# Designing a minibinder against dihydropteroate synthase

A phenylalanine juts from a helix of bacterial dihydropteroate synthase, an enzyme of folate synthesis, with acidic residues close by and a β-strand alongside. A 63-residue minibinder is modelled against this site. Every structure and binding outcome here is computed by a prediction model, not measured.

Target sequence: MTRTKIMGILNVTPDSFSDGGKYNTVESAVQRAEEMIAEGVDIIDIGGISTRPGYEEITVDEEMQRVIPVVKALTKLDVKLSVDTYRSEVAEAVMDLGVEMINDQWAGIYDERIFDVVAKYHGEIVFDA

Starting binder: MRKFRLVLFREGDGYVVRINVDGKLYEARISDEEFEEVIQMLRDHKHNLDEFFEDLPAIFRLR

In silico complex, binder last:
């Protein structure tokens, strides 16, 4: 197989799915992931942080609360997972759950410990500017 | 506007690093031992990755 891999973006911020609870977000995220897989997506990239200018940064704990339940549910699907995060604590938690790829839009500048985490798990990286 | 994409992914018994700077592609196969060296180089040059690789064909051969 020499075909270019297709990455699908799954945004799990409250603004994207609902004003409601975690279980609504997870259920909707699984449904979207299954749709992406049926459409031929090879990698699902999960992100829990809004990148809108001027938006107040959420805590690491809040980012984890958004992302980890979705990751746990999606690891049951036959698809490669990437997590869009620039914080090493989040990267470590999701890689411990089986995520293979970290997509870091800061290229390790925000938190250089990302490099240590990826090395520890022999993982994959995407930096995209 | 300069575009920069770096992908470090597993392939076979090792890794491949692929860097695209404004459409110019650099690629090298990385052993497991070289993986940690490449990670350290990325850390050391994180502030200028696009400039570091723009005119150079391979990351670990260019010191």
């Amino acid at each position: 197989m020499t075909r270019t891999k297709i990455m699908g973006i799954l945004n799990v911020t409250p603004d994207s799915f609902s004003d409601g609870g975690k279980y609504n977000t997870v259920e909707s995220a699984v449904q979207r992931a299954e749709e992406m897989i049926a459409e031929g997506v090879d990698i699902i990239d999960i992100g829990g942080i809004s990148t809108r200018p001027g938006y107040e940064e959420i805590t690491v704990d809040e980012e984890m609360q958004r992302v980890i339940p979705v990751v746990k549910a999606l690891t049951k699907l036959d698809v490669k997972l990437s997590v869009d995060t620039y914080r090493s604590e989040v990267a470590e938690a999701v890689m411990d759950l089986g995520v293979e790829m970290i997509n870091d839009q800061w290229a390790g500048i925000y938190d250089e410990r990302i490099f240590d985490v990826v090395a520890k798990y022999h993982g994959e990286i995407v930096f995209d500017a | 506007m300069r575009k920069f994409r770096l992908v470090l992914f597993r392939e076979g018994d090792g890794y491949v690093v692929r860097i695209n700077v404004d459409g110019k592609l650099y690629e090298a196969r990385i052993s497991d031992e070289e993986f940690e060296e490449v990670i350290q180089m990325l850390r050391d040059h994180k502030h200028n990755l696009d400039e570091f690789f723009e005119d150079l064909p391979a990351i670990f051969r260019l010191r």

That phenylalanine is the target's Phe115, and the binder's first helix lies across it. The binder's first strand pairs with the target strand running from Glu124 to Ala129. Each mutant is compared with the parent sequence, meaning the best design so far. Mutations are always in the binder.

## Leu42Ala and Arg43Lys

Both original residues rest against the target's Phe115, and Arg43 also forms a salt bridge with its Asp116. The mutant is a far poorer predicted binder, with no reliable placement. Lysine keeps the charge, so the hydrophobic surface lost with leucine is the likelier cause.

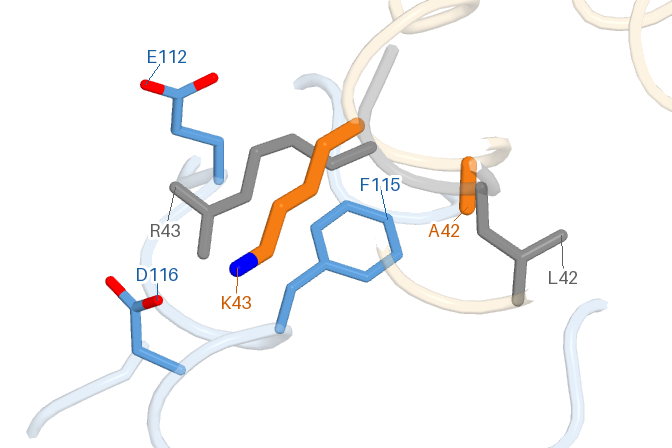
Leu42Ala and Arg43Lys overlaid on the parent's pose near Glu112, Phe115 and Asp116, with old side chains gray, new ones orange and target residues blue. These views use one predicted model apiece and draw its polar contacts as dashes; the discussion ignores those that don't recur across predictions.

## Glu27Gln and Arg43Lys

Glu27, on the binder's third strand, has no steady target contact, while Arg43 meets the target's Phe115 and Asp116. This pair comes out behind in the prediction. Lys43 keeps both interactions and Gln27 stays unengaged. Contacts elsewhere come and go without clearly explaining the loss.

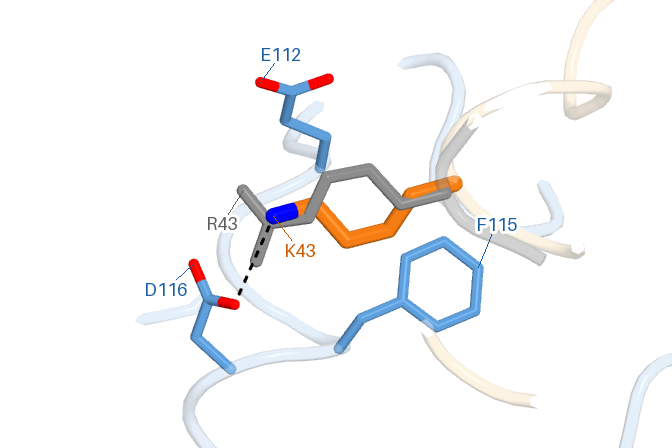
Arg43Lys beside the target's Glu112, Phe115 and Asp116.

## Phe4His and Tyr15Glu

Phe4 touches the target's Ala129 and shares a backbone hydrogen bond with it. Tyr15, on the second strand, hydrogen-bonds to the backbone of the target's His122. Predicted affinity decreases sharply, and the pose becomes uncertain. Histidine is more polar than phenylalanine, and glutamate lacks tyrosine's donor hydroxyl, so either could be responsible.

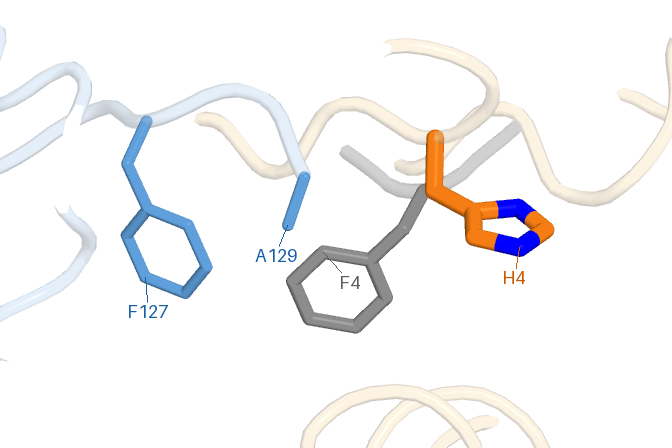
Phe4His with the target's Phe127 and Ala129.

## Phe4Val and Phe35Leu

Phe4 sits by the target's Ala129, and Phe35, in the first helix, covers its Val118, Ala119 and His122. The mutant is predicted to bind much more weakly and cannot be placed with confidence. Both replacements are hydrophobic but smaller, suggesting that bulk or ring shape matters at one position or both.

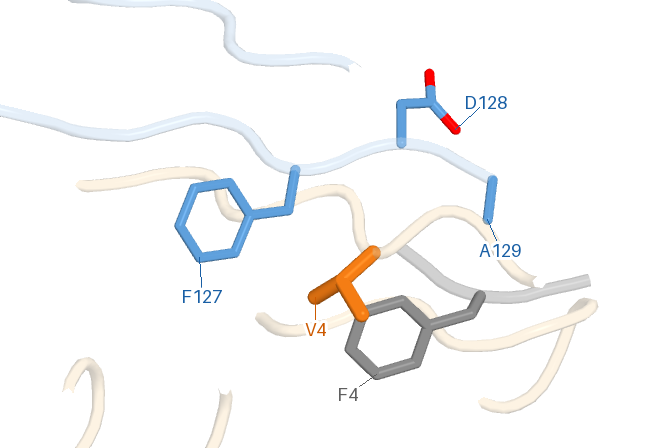
Phe4Val overlaid on the parent's pose near Phe127, Asp128 and Ala129.

## Arg10Pro and Tyr15Met

Both original residues hydrogen-bond to the target's His122 backbone, and Arg10's own backbone bonds to its Glu124. The mutant falls far behind in the prediction, without a dependable pose. Proline has no backbone NH for strand pairing and methionine has no hydroxyl, which may loosen this end of the interface.

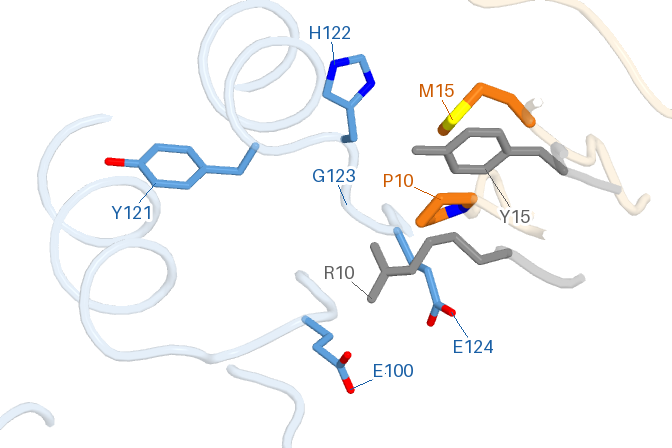
Arg10Pro and Tyr15Met near the target's His122, Gly123 and Glu124.

## Arg5Tyr and Tyr15Arg

Arg5 lies against the target's Asp128, and Tyr15 reaches its His122 backbone. The result is a much poorer predicted binder whose position is unresolved. Removing a positive charge beside aspartate may hurt, as may swapping a rigid ring for flexible arginine.

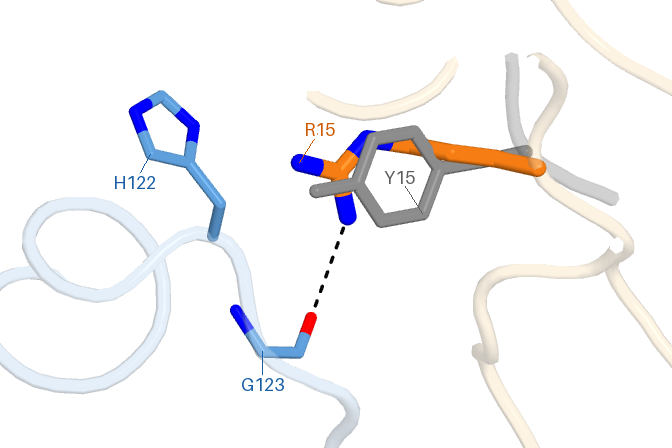
Tyr15Arg beside the target's His122 and Gly123.

## Leu6Phe and Leu42Ser

Leu6 meets the target's Phe127 through both backbone and side chain, while Leu42 touches its Phe115. Predicted affinity decreases steeply, and no convincing complex emerges. Shrinking Leu42 again accompanies a large loss, though the new ring at position 6 could contribute.

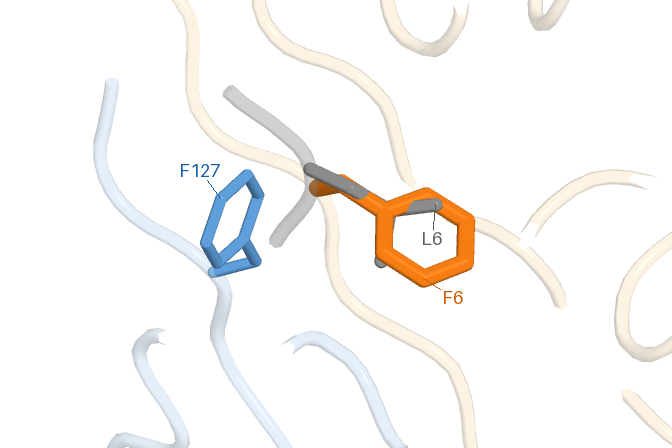
Leu6Phe next to the target's Phe127.

## Lys3Glu and Arg43Asn

Lys3, in a loop, only grazes the target's Ala129, whereas Arg43 contacts its Phe115 and Asp116. Predicted binding is about unchanged. Glu3 remains peripheral, and Asn43 touches Phe115 without the salt bridge, which therefore seems dispensable here.

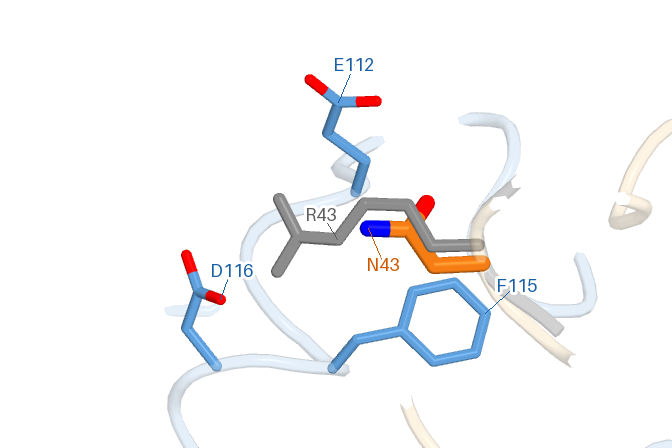
Arg43Asn with the target's Glu112, Phe115 and Asp116.

## Arg10Phe and His47Phe

Arg10 engages the target's His122 and Glu124, and His47, in the loop after the first helix, leans on its Ile109. This mutant is predicted to bind far more weakly, with no trustworthy pose. Phenylalanine cannot supply arginine's charge or side-chain hydrogen bonds, and the other new ring may fit poorly.

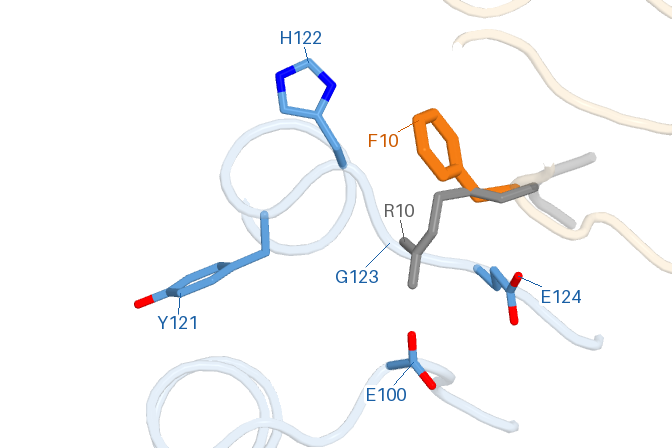
Arg10Phe overlaid on the parent's pose near His122, Gly123 and Glu124.

## Val7Glu and Arg43Lys

Val7, in the pairing strand, touches the target's Val126, and Arg43 spans its Phe115 and Asp116. Predicted affinity increases, and this mutant becomes the parent sequence.

Glu7 still touches Val126. Lys43 keeps its Phe115 contact and salt bridge and now also nestles against Asp116. The binder's Leu42 reaches the target's Phe127, while Phe35, Lys46 and Leu49 give up some contact. The interface may have settled differently, but neither mutation can be credited alone.

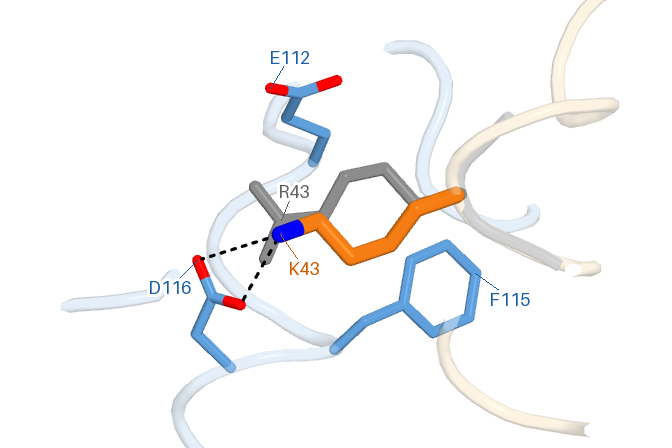
Arg43Lys among the target's Glu112, Phe115 and Asp116.

## Phe4Tyr and Glu7Met

In the new parent sequence, Phe4 touches the target's Phe127 and Ala129, and Glu7 its Val126. The prediction stays roughly level, so neither mutation is kept. Tyr4 retains the backbone bond to Ala129 but loses the packing, and Met7 still meets Val126. A negative charge at position 7 appears optional.

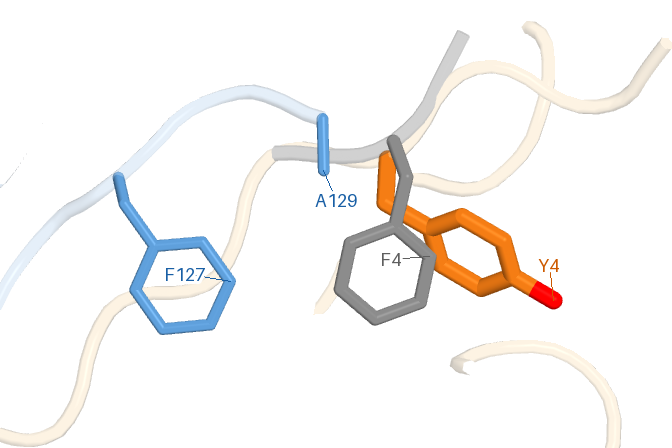
Phe4Tyr beside the target's Phe127 and Ala129.

## Glu27Gln and Leu49Ala

Glu27 now touches the target's Met1 and hydrogen-bonds to its Thr2. Leu49, in the second helix, brushes the target's Ala107, Phe127 and Ala129. The mutant is a poorer predicted binder. Neither replacement holds a steady target contact, and alanine might also weaken the binder's own helix packing.

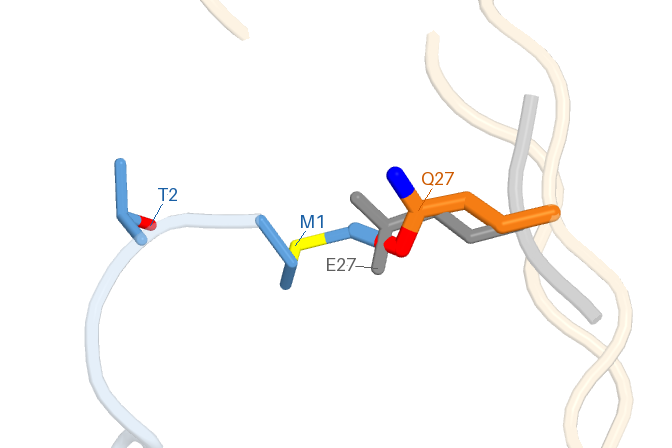
Glu27Gln near the target's Met1 and Thr2.

## Leu6Asp and Ile39Phe

Leu6 rests on the target's Phe127, and Ile39, in the first helix, on its Phe115. The pair comes out far behind in the prediction and has no settled pose. Aspartate probably buries a charge against an aromatic ring, while Phe39 may crowd the helix contact.

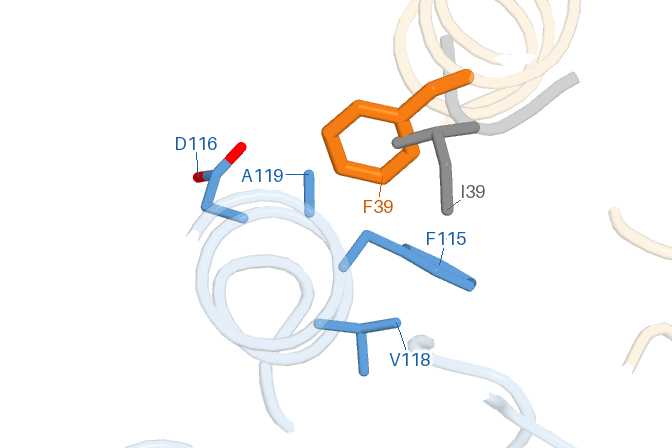
Ile39Phe overlaid on the parent's pose near Phe115, Asp116, Val118 and Ala119.

## Leu6Arg and Arg10Phe

These positions pair with the target's Phe127 and Glu124, respectively. Predicted affinity decreases greatly, leaving the docking uncertain. Both charges tried at position 6 now accompany large losses, consistent with a hydrophobic requirement, although Arg10Phe also appeared in an earlier large loss.

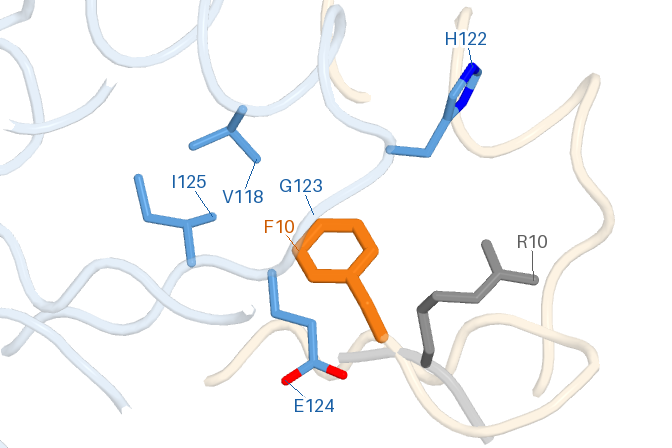
Arg10Phe overlaid on the parent's pose near His122, Glu124 and Ile125.

## Leu6Phe and Lys43Arg

Leu6 contacts the target's Phe127, and Lys43 its Phe115 and Asp116. The mutant is predicted to bind about as well as the parent sequence, which stays. Phe6 preserves the backbone bond and packing, while Arg43 keeps only the salt bridge. Since a ring fits here, Leu42Ser looks the likelier cause of the earlier Leu6Phe mutant's decline.

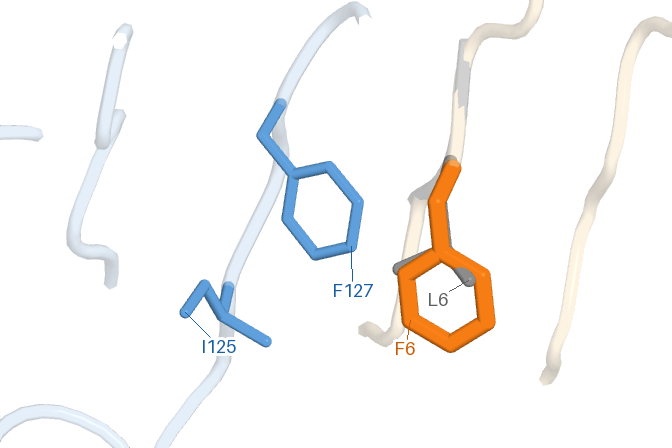
Leu6Phe with the target's Ile125 and Phe127.

## Glu7Phe and Phe35Glu

Glu7 touches the target's Val126, and Phe35 its Ala119. This is a far poorer predicted binder. Phe7 maintains the Val126 contact, but Glu35 loses Ala119 and only skims the target's Val118, His122 and Gly123. A carboxylate probably suits this patch of small hydrophobic side chains and backbone carbonyls poorly, though Phe7 may share the blame.

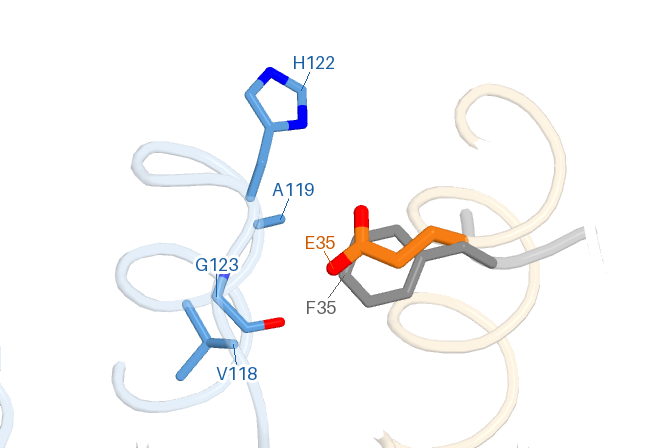
Phe35Glu facing the target's Val118, Ala119, His122 and Gly123.

## Glu27Gln and Phe35Tyr

Glu27 engages the target's Met1 and Thr2, and Phe35 sits on its Ala119. Predicted affinity holds about steady, and the parent sequence is retained. Tyr35 touches the target's Ala119 and His122 and hydrogen-bonds to the backbone of Val118 and Gly123, while Gln27 merely brushes Met1. Gains and losses may cancel.

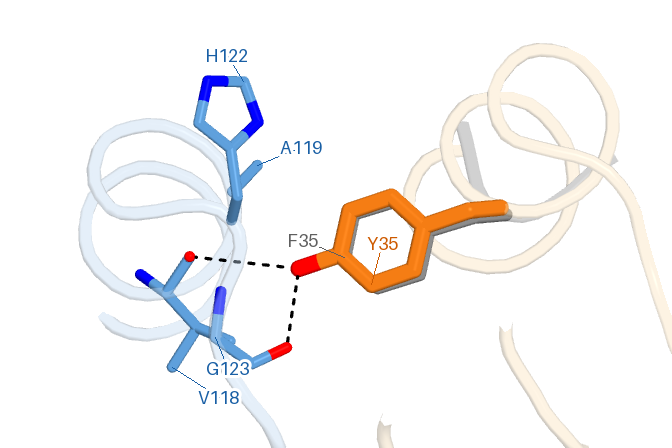
Phe35Tyr facing the target's Val118, Ala119, His122 and Gly123.

## Glu11Gly and Glu27Leu

Glu11, on the first strand, touches the target's Thr2, and Glu27 contacts both Met1 and Thr2. The mutant is predicted to bind much more weakly, and its placement is unreliable. Glycine may destabilize the strand, and leucine cannot make glutamate's side-chain hydrogen bonds.

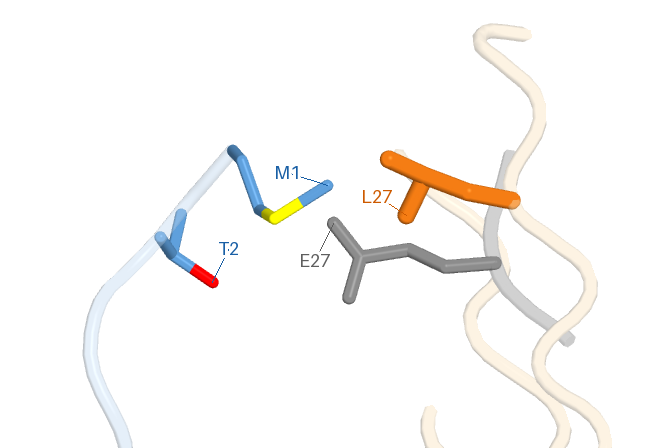
Glu27Leu near the target's Met1 and Thr2.

## Glu27Gln and Lys46Arg

Glu27 holds the target's Met1 and Thr2, while Lys46, in the loop after the first helix, forms a salt bridge with its Glu112. The mutant comes out ahead in the prediction, and both mutations are kept.

Gln27 has no steady target contact. Arg46 lies against Glu112 without the salt bridge, and the binder's Lys43 now touches Glu112 too. Arginine is the tempting explanation, since no other Glu27Gln mutant improved, but it is never tested alone and the contacts give no clear reason for the gain.

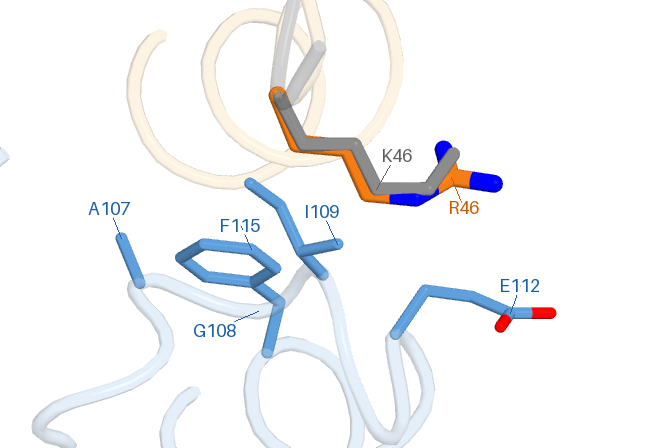
Lys46Arg near the target's Ile109, Glu112 and Phe115.

## What this target wants

The best design overall carries Val7Glu, Glu27Gln, Arg43Lys and Lys46Arg. It is a far better predicted binder than the start, with a confidently modelled interface.

Final binder: MRKFRLELFREGDGYVVRINVDGKLYQARISDEEFEEVIQMLKDHRHNLDEFFEDLPAIFRLR

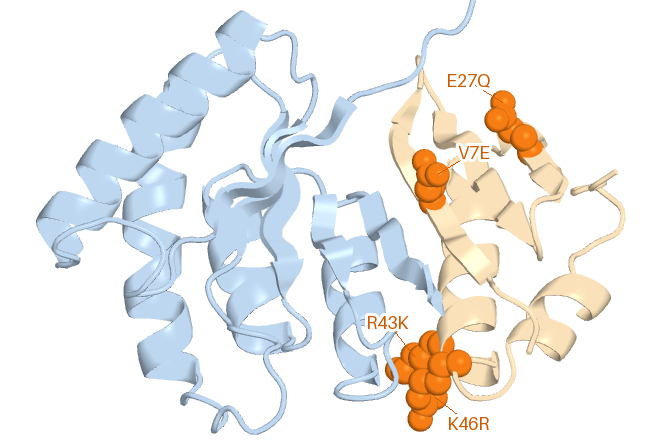
The final complex, with the target pale blue, the binder pale orange and the side chains that differ from the start as orange spheres.

Because mutations came in pairs, preferences at single positions are inferences. The predictions favor an intact pairing strand, with binder residues 4, 6, 8 and 10 making backbone bonds to the target's Ala129, Phe127, Ile125 and Glu124. Position 4 suits phenylalanine or tyrosine, and position 6 leucine or phenylalanine. Position 7 accepts glutamate or methionine. Arg5 beside the target's Asp128, Arg10 beside Glu124 and Tyr15 at the His122 backbone all look worth keeping.

On the binder's helix, the predictions favor an aromatic ring at position 35, over the target's Ala119, and the hydrophobic Ile39 and Leu42 against Phe115. The best design places Lys43 and Arg46 by the target's acidic Asp116 and Glu112, although individual salt bridges seem optional.

The changes to avoid are those that accompany large predicted losses: a small residue at 42, a charge at 6, leucine or glutamate at 35, replacement of Arg10 or Tyr15, and proline or glycine in the pairing strand.